A nanobody against a glyoxalase family protein

How does a binder grip a surface made largely of charges and loop backbone? That was the chemical problem at this site on a glyoxalase family protein from Actinomycetota. Acidic side chains and arginines lay among small hydrophobic patches, and a polar group stripped of its water generally needs a new partner in return.

The target sequence: MNDSGSSRSTVQGPPEDGLDINIDTDTAVALPPAPASGVGCRFPGRSAPGGATATLASMVFLQLTTIIVDDYDEAIHFFTHALGFELVEDSPAQSNDGRPKRWVVVRPPDAETGILLARADGDRQVSAIGDQHAGRVGFFLQVEDFESRYAHMRDAGVEFLTDPRTETYGRFVVFRDIAGNRWDLIEPVSPA

The starting nanobody: EVQLVESGGGLVQPGGSLRLSCVGSGRTSSIYYTGWYRQAPGQEPEFLARIRSGGKTLYADSVKGRFTISRDLAKSTVYLQMDYLKPEDTAVYYCNARDDLSGELAWGQGTQVTVSS

Co-folded model of the target and the binder:
Amino acid sequence: MNDSGSSRSTVQGPPEDGLDINIDTDTAVALPPAPASGVGCRFPGRSAPGGATATLASMVFLQLTTIIVDDYDEAIHFFTHALGFELVEDSPAQSNDGRPKRWVVVRPPDAETGILLARADGDRQVSAIGDQHAGRVGFFLQVEDFESRYAHMRDAGVEFLTDPRTETYGRFVVFRDIAGNRWDLIEPVSPA
Amino acid sequence: EVQLVESGGGLVQPGGSLRLSCVGSGRTSSIYYTGWYRQAPGQEPEFLARIRSGGKTLYADSVKGRFTISRDLAKSTVYLQMDYLKPEDTAVYYCNARDDLSGELAWGQGTQVTVSS
């Protein structure tokens, strides 16, 4: 079988597009300066000089995951208006060859992990838009008050792939984000 | 299961146009997207365009403005209109489709496009 709907390359070499170059030269840690707030590990975890056991545990977390998008502003609108995420960062950036880029992070309120919204750069990345997980559900969004959240998302025009259903771990429904990736919206069942 | 058959390839002079067709059969109602790729001899496969079940289109930068993807839902057919063709567009063109229920990716057999004077 050929590609899974996204480009793949077996050739080793530097990419011609500026994405890898931007990441490598400008953001070795893939993050801008420390966020103002909203990181689950508050300043005590950051300011602790790696000494305390609790501080070490609180400093290890998944900081960002990336969603490849075709347009920054459409993606920001989707995540903030339809999903209720906060726009944490939207800063100018450039590739090494001077092409403009943006560093855009959205995050659920009070969450530690954010989403980097990265505009596709080059045909390999364009082919990945909406297909980053090869057709699987790639994200799981936990909410309270499933019915209210579901109704809001429907009113905002979110595409739902299933009807809501109840499973052993909660109630959920599958939806697509603006890029086309599959998500579960989940309200957990309280422990028995 | 979805089966895909491409047609419309052939020989065309530089600057010319072709329209490729990708006809689907079988369980086409669960297709999330249909897309076009090409592969020239000695090259990696190259993404060209994709149309999703809601009608949204995506294009590779290399073909934007020259290629147009469209569909006819009644005929289960997706088209690739290729304008202002260049010798470097010479390749075998494939369509594929992602099934929303199974997650599987189906491919056609390919159709040859040759752009030569």
């Amino acid at each position: 079988m050929n590609d899974s709907g996204s480009s793949r390359s077996t050739v080793q070499g530097p990419p011609e597009d500026g994405l890898d170059i931007n990441i490598d030269t400008d953001t070795a840690v893939a993050l801008p300066p420390a966020p103002a707030s909203g990181v689950g590990c508050r300043f005590p975890g950051r300011s602790a000089p790696g000494g305390a056991t609790a501080t070490l545990a609180s400093m290890v977390f998944l900081q960002l995951t990336t969603i490849i998008v075709d347009d920054y502003d459409e993606a920001i609108h989707f995540f903030t208006h339809a999903l209720g995420f906060e726009l944490v960062e939207d800063s100018p950036a450039q590739s090494n060859d001077g092409r403009p880029k943006r560093w855009v992070v959205v995050r659920p309120p009070d969450a530690e992990t954010g989403i980097l919204l990265a505009r596709a750069d080059g045909d390999r990345q364009v082919s990945a838009i909406g297909d980053q997980h090869a057709g699987r559900v790639g994200f799981f969004l936990q909410v309270e008050d499933f019915e209210s959240r579901y109704a809001h998302m429907r009113d905002a025009g979110v595409e739902f792939l299933t009807d809501p259903r109840t499973e052993t771990y909660g109630r959920f429904v599958v939806f697509r984000d603006i890029a086309g990736n599959r998500w579960d919206l989940i309200e957990p069942v309280s422990p028995a | 299961e979805v089966q895909l058959v491409e047609s419309g390839g052939g020989l065309v002079q530089p600057g010319g146009s072709l329209r490729l067709s990708c006809v689907g059969s079988g369980r086409t109602s669960s297709i999330y997207y249909t897309g076009w790729y090409r592969q020239a001899p000695g090259q990696e496969p190259e993404f060209l365009a994709r149309i999703r079940s809601g009608g949204k289109t995506l294009y590779a930068d290399s073909v934007k403005g020259r290629f147009t993807i469209s569909r006819d839902l009644a005929k289960s057919t997706v088209y690739l209109q290729m304008d202002y063709l260049k010798p470097e567009d010479t390749a075998v063109y494939y369509c594929n489709a992602r099934d929303d229920l199974s997650g599987e990716l189906a491919w056609g057999q390919g159709t040859q496009v040759t752009v030569s004077s």

Residues are numbered sequentially along each chain, without an antibody numbering scheme. The structures were computed, not measured, so every effect on binding is a prediction too. Each candidate carried substitutions in the binder and was compared with the running best, initially the starting nanobody.

Candidate 1. We began with R52T+L105Q. The binder's R52, in CDR2, hydrogen-bonded to the backbone of target A179, while L105 in CDR3 had no lasting contact. Here's my read on the pair: probably a loss in affinity. The model could not place the variant reliably. Threonine may have been too short to reach that backbone, though either substitution could have been responsible.

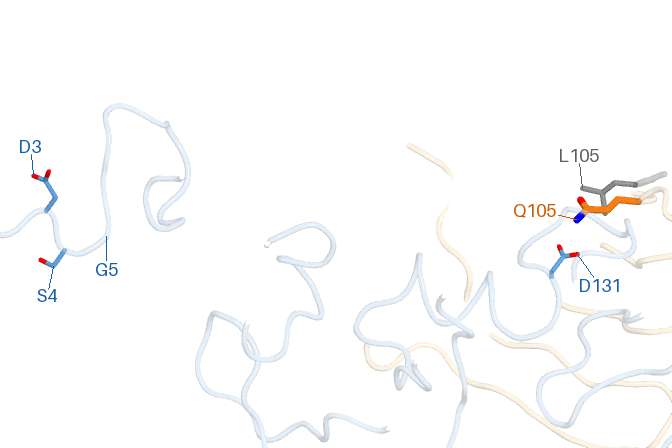
L105Q with target D3, S4, G5 and D131, showing the old side chain in gray, the new one in orange and target residues in blue. Only one of the repeated predictions is pictured each time, with dashes for its possible hydrogen bonds; a bond that most other predictions lack is treated as absent in the text.

Candidate 2. Next came S53K+L105H. S53 in CDR2 only grazed target E159, and L105 had no regular partner. Judged against the running best, the pair conferred diminished predicted binding. No dependable pose emerged. Lysine beside glutamate sounds attractive, but target R176 was also nearby, and the contacts left this result unexplained.

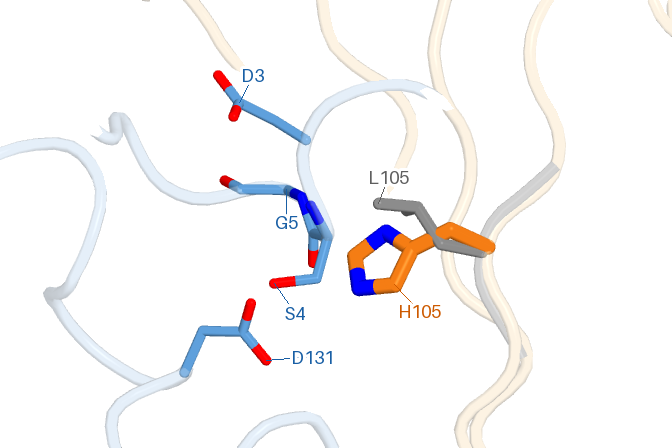
L105H overlaid on the earlier pose, with target D3, S4, G5 and D131.

Candidate 3. Y32Q replaced a CDR1 tyrosine that lay against target R176 and hydrogen-bonded to it and to the backbone of G180. Under Y32Q, predicted affinity went down. The binder's placement became uncertain. Perhaps a flexible amide could not reproduce the ring's fit in this arrangement.

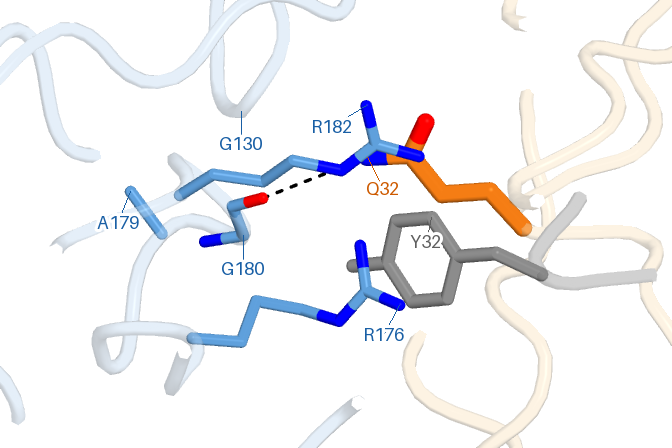
Y32Q with target R176, A179, G180 and R182.

Candidate 4. Y32F+Y33R changed that same tyrosine and its CDR1 neighbor, which rested on target D131 and hydrogen-bonded to it. Given these substitutions, the binder was expected to bind worse. There was no trustworthy pose to inspect. Both hydroxyls were gone, and the new arginine may have competed with the binder's R98, already paired with D131.

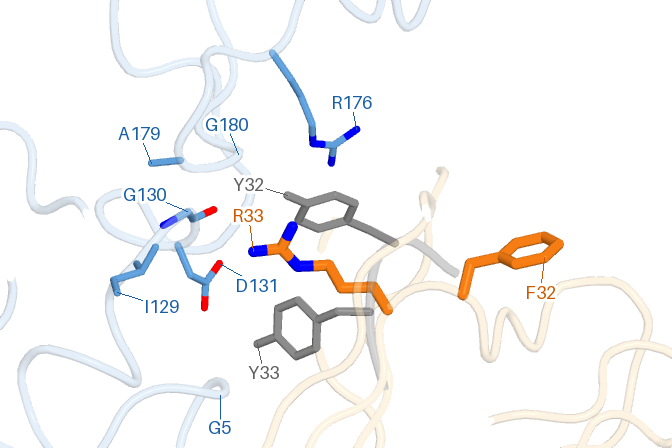
Y32F+Y33R overlaid on the earlier pose, with target D131, R176 and G180.

Candidate 5. R52I+D100W altered the arginine bonded to target A179 and a CDR3 aspartate. That aspartate formed salt bridges with target R176 and R182, plus a backbone hydrogen bond to R182. The modelled complex bound less tightly than the running best, and its geometry was unresolved. Isoleucine offers no side-chain hydrogen bond and tryptophan no negative charge, so either could have hurt.

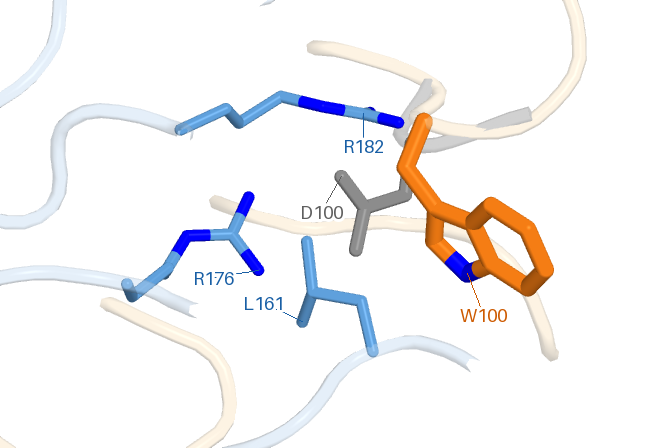
D100W overlaid on the earlier pose, with target L161, R176 and R182.

Candidate 6. D100S+L105E removed the aspartate facing the target arginines and put an acid at a position with no steady contact. My read was a probable loss in affinity. The model again settled on no reliable arrangement. Net charge was preserved, which suggested that the location of the charge mattered, although L105E could have carried its own cost.

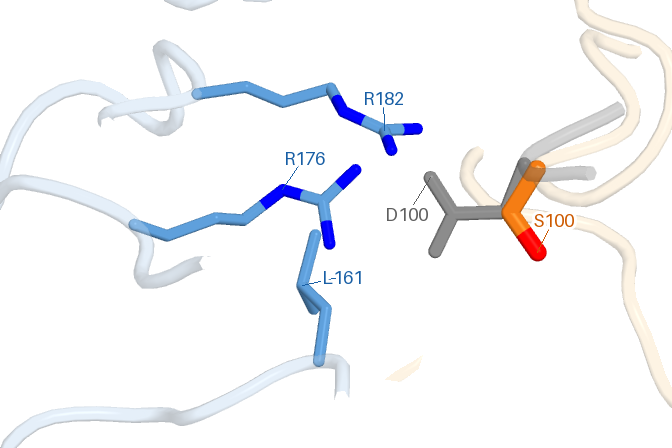
D100S overlaid on the earlier pose, with target L161, R176 and R182.

Candidate 7. In R50N+N96Y, the outgoing CDR2 arginine hydrogen-bonded to the backbone of target S127 and I129, while N96 in CDR3 had no consistent partner. Against the running best, the pair conferred weaker computed binding. The pose was uncertain. Asparagine may have lacked the reach and charge for that backbone, or the added tyrosine may have crowded the binder's loops.

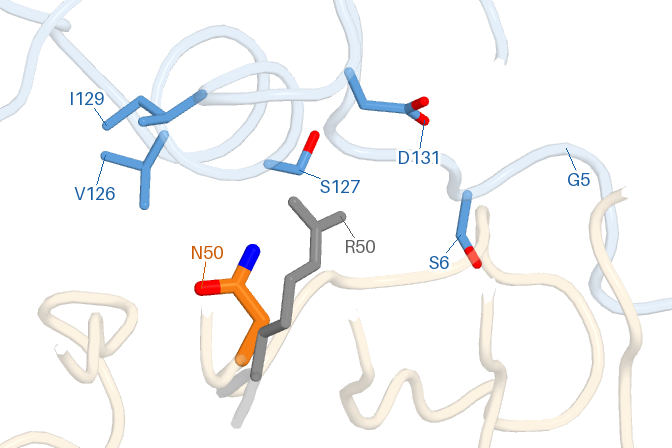
R50N with target V126, S127, I129 and D131.

Candidate 8. R50K+R52Q replaced both CDR2 arginines, the first bonded to the backbone of target S127 and I129, the second to that of A179. Under this pair, predicted affinity went up sharply, and it became the running best. K50 and Q52 kept those backbone bonds in a shifted pose, although binder Y32 lost its hydrogen bond to target R176, and binder S62 its bond to target D123. Slimmer donors may have fitted the backbone more comfortably, but neither substitution was tested alone.

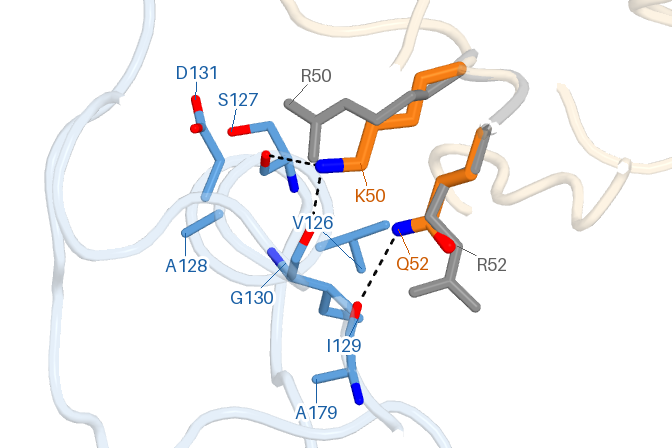
R50K+R52Q in superimposed models, with target S127, I129 and A179.

Candidate 9. Y32A removed the CDR1 ring, which by now simply leaned on target R176 and G180. With Y32A, the binder was predicted to bind better, and we carried it forward. Alanine only brushed R176. The pose moved, with binder K50 settling against target S127 and binder D100 losing its salt bridge to target R182. Why did alanine help when glutamine had not? Its small size may have let the binder reseat, but the background had also changed, and tyrosine had already lost its bond to R176.

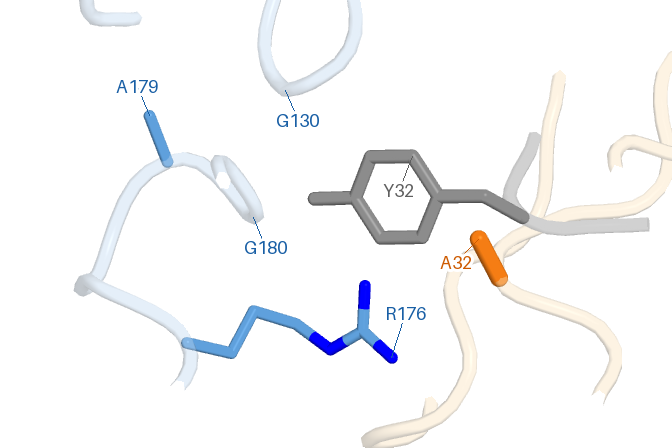
Y32A with target R176, A179 and G180.

Candidate 10. Then came L58I+R98F. L58 in CDR2 sat against target D70 and I129. R98 in CDR3 formed a salt bridge with target D131, hydrogen-bonded to the A134 backbone and touched A134 and G135. The predicted complex bound far less tightly than the running best, with no credible pose. Phenylalanine could supply none of arginine's polar interactions, a plausible cause, though isoleucine's branching may also have cost something.

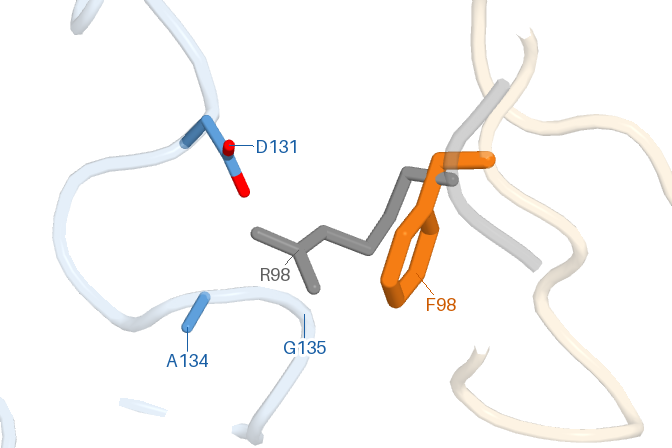
R98F with target D131, A134 and G135.

Candidate 11. K50W+K56H exchanged two CDR2 lysines. K50 held the backbone of target S127 and I129, and K56 formed salt bridges with target D70 and E74. Here my read was a probable large loss in affinity. The variant could not be placed with confidence. Tryptophan was presumably too bulky for the backbone site, or the mostly neutral histidine too weak a partner for the acids.

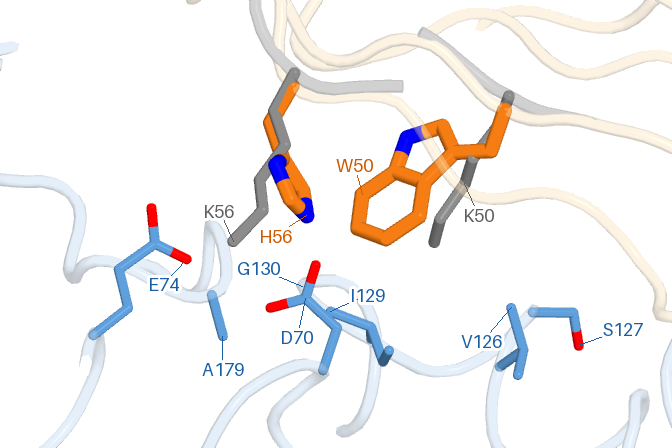
K50W+K56H overlaid on the earlier pose, with target D70, E74, S127 and I129.

Candidate 12. Q52E+S53M also lay in CDR2. Q52 now hydrogen-bonded to the backbone of target I129 and A179, and S53 to target E159 and R176. Judged against the running best, the pair conferred greatly diminished predicted binding. No convincing pose was found. Charged glutamate cannot donate to backbone carbonyls, and methionine lacks serine's hydroxyl, so both were suspects.

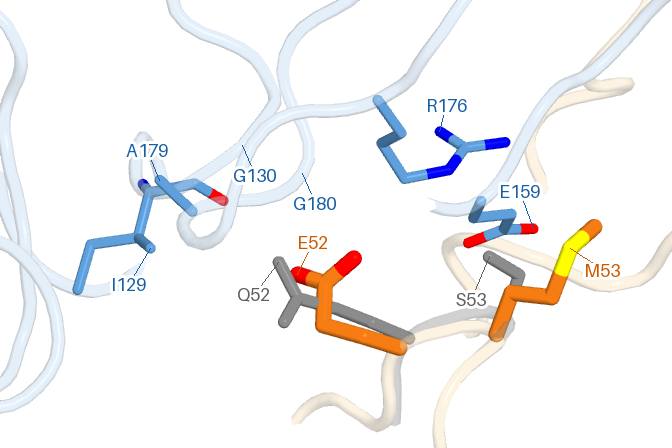
Q52E+S53M overlaid on the earlier pose, with target I129, E159, R176 and A179.

Candidate 13. D100N swapped acid for amide where the binder had a salt bridge to target R176 and a backbone hydrogen bond to R182. Under D100N, computed affinity fell steeply. In a shifted pose, asparagine still hydrogen-bonded to R176 and kept the backbone bond. With shape nearly conserved, the missing charge was the likely cause, consistent with the tryptophan and serine candidates.

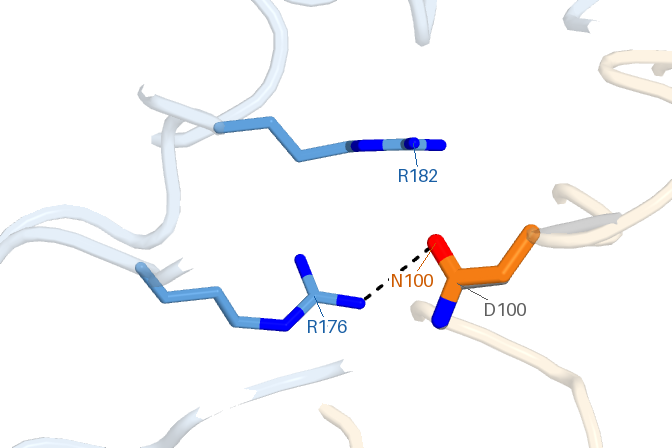
D100N in superimposed models, with target R176 and R182.

Candidate 14. S53L, on its own, replaced the serine bonded to target E159 and R176. Given S53L, the binder was expected to bind much worse. The pose shifted, and leucine pressed against E159 with no hydrogen bond. A small polar residue apparently suited this charged spot, which also fitted the results with lysine and methionine.

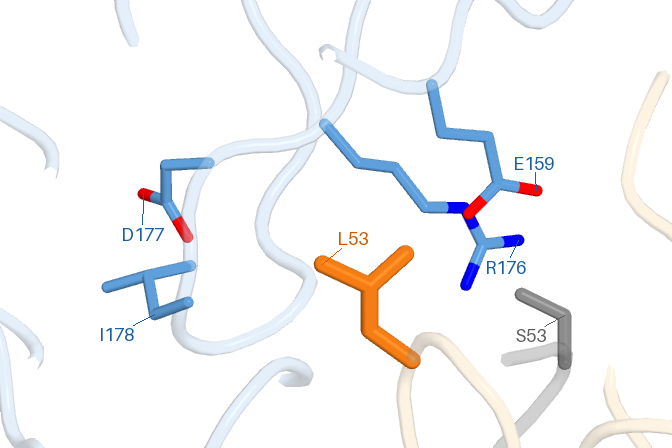
S53L in superimposed models, with target E159 and R176.

Candidate 15. L58A shortened the leucine resting on target D70 and I129. The modelled complex bound less tightly than the running best. Alanine just skimmed target V126, and as the pose adjusted, binder K50 came to lie against I129. That probably did not make up for the surface leucine had covered.

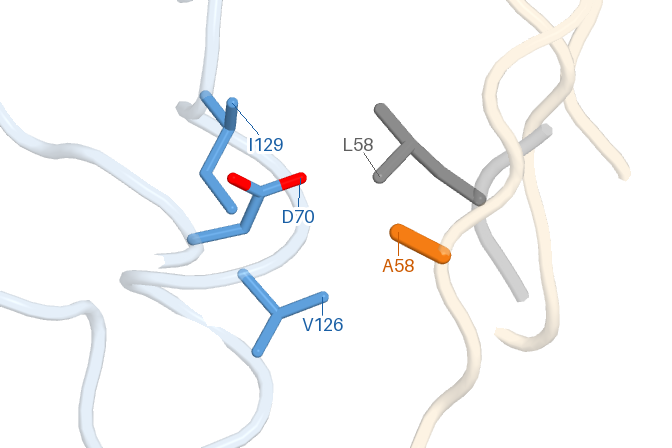
L58A with target D70, V126 and I129.

Candidate 16. Y33F+L58F changed the tyrosine that touched and hydrogen-bonded to target D131, along with the leucine on target D70 and I129. My read was a probable gain in affinity, and this became the running best. F33 stayed against D131 without the bond, while F58 covered target V126 as well as D70 and I129. The pose shifted, and binder S53 lost its hydrogen bond to target E159. Fuller packing at 58 would fit the alanine result, but the credit could not be divided.

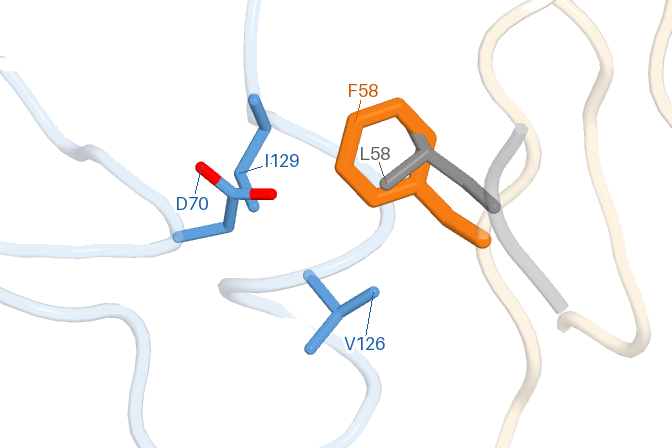
L58F with target D70, V126 and I129.

Candidate 17. Y59L+D99L changed a CDR2 tyrosine that glanced off target V126 and a CDR3 aspartate that scarcely reached target R182. Against the running best, the pair conferred no real change in predicted binding, so it was not kept. L59 had no lasting contact, L99 remained marginal, and a pose shift brought binder D100 against target L161. Both positions seemed peripheral.

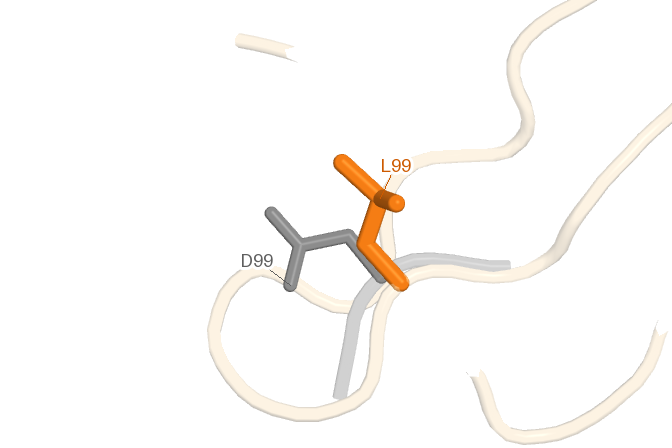
D99L, with no target residue close enough to draw.

The overall best was candidate 16, carrying Y32A+Y33F+R50K+R52Q+L58F. It was predicted to bind far better than the start, with a confidently modelled interface.

Its sequence: EVQLVESGGGLVQPGGSLRLSCVGSGRTSSIAFTGWYRQAPGQEPEFLAKIQSGGKTFYADSVKGRFTISRDLAKSTVYLQMDYLKPEDTAVYYCNARDDLSGELAWGQGTQVTVSS

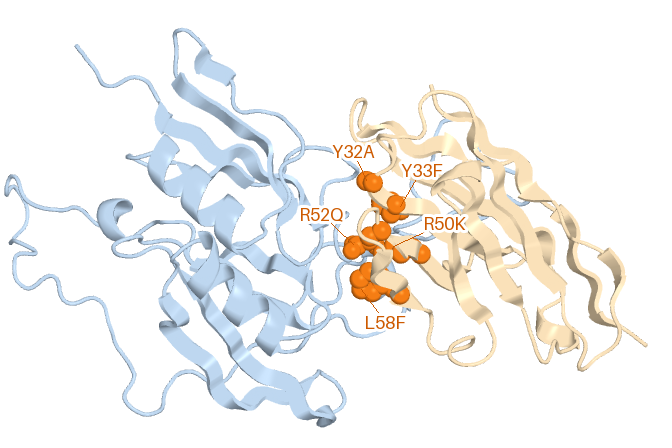
The final complex, with the target in pale blue, the binder in pale orange and side chains that differ from the start as orange spheres.

So what did this target want? The predictions favored charges matched to particular partners. The clearest case was an acid at binder position 100, which paired with target R176 and R182 in the final model. They also supported keeping R98 against target D131 and K56 against target D70 and E74, though these were only changed in pairs. For the target backbone at S127, I129 and A179, they favored slender donors with reach, K50 and Q52 together.

Among the other binder positions, they favored alanine at 32 in the later background, serine at 53, and phenylalanines at 33 and 58, the latter covering target V126 and I129. Framework F47, never varied, also lay on target V126 and S127. The predictions argued against neutralizing 100, putting a large hydrophobe at 53 or trimming 58 to alanine, and more tentatively against short, bulky or acidic replacements at 50 and 52.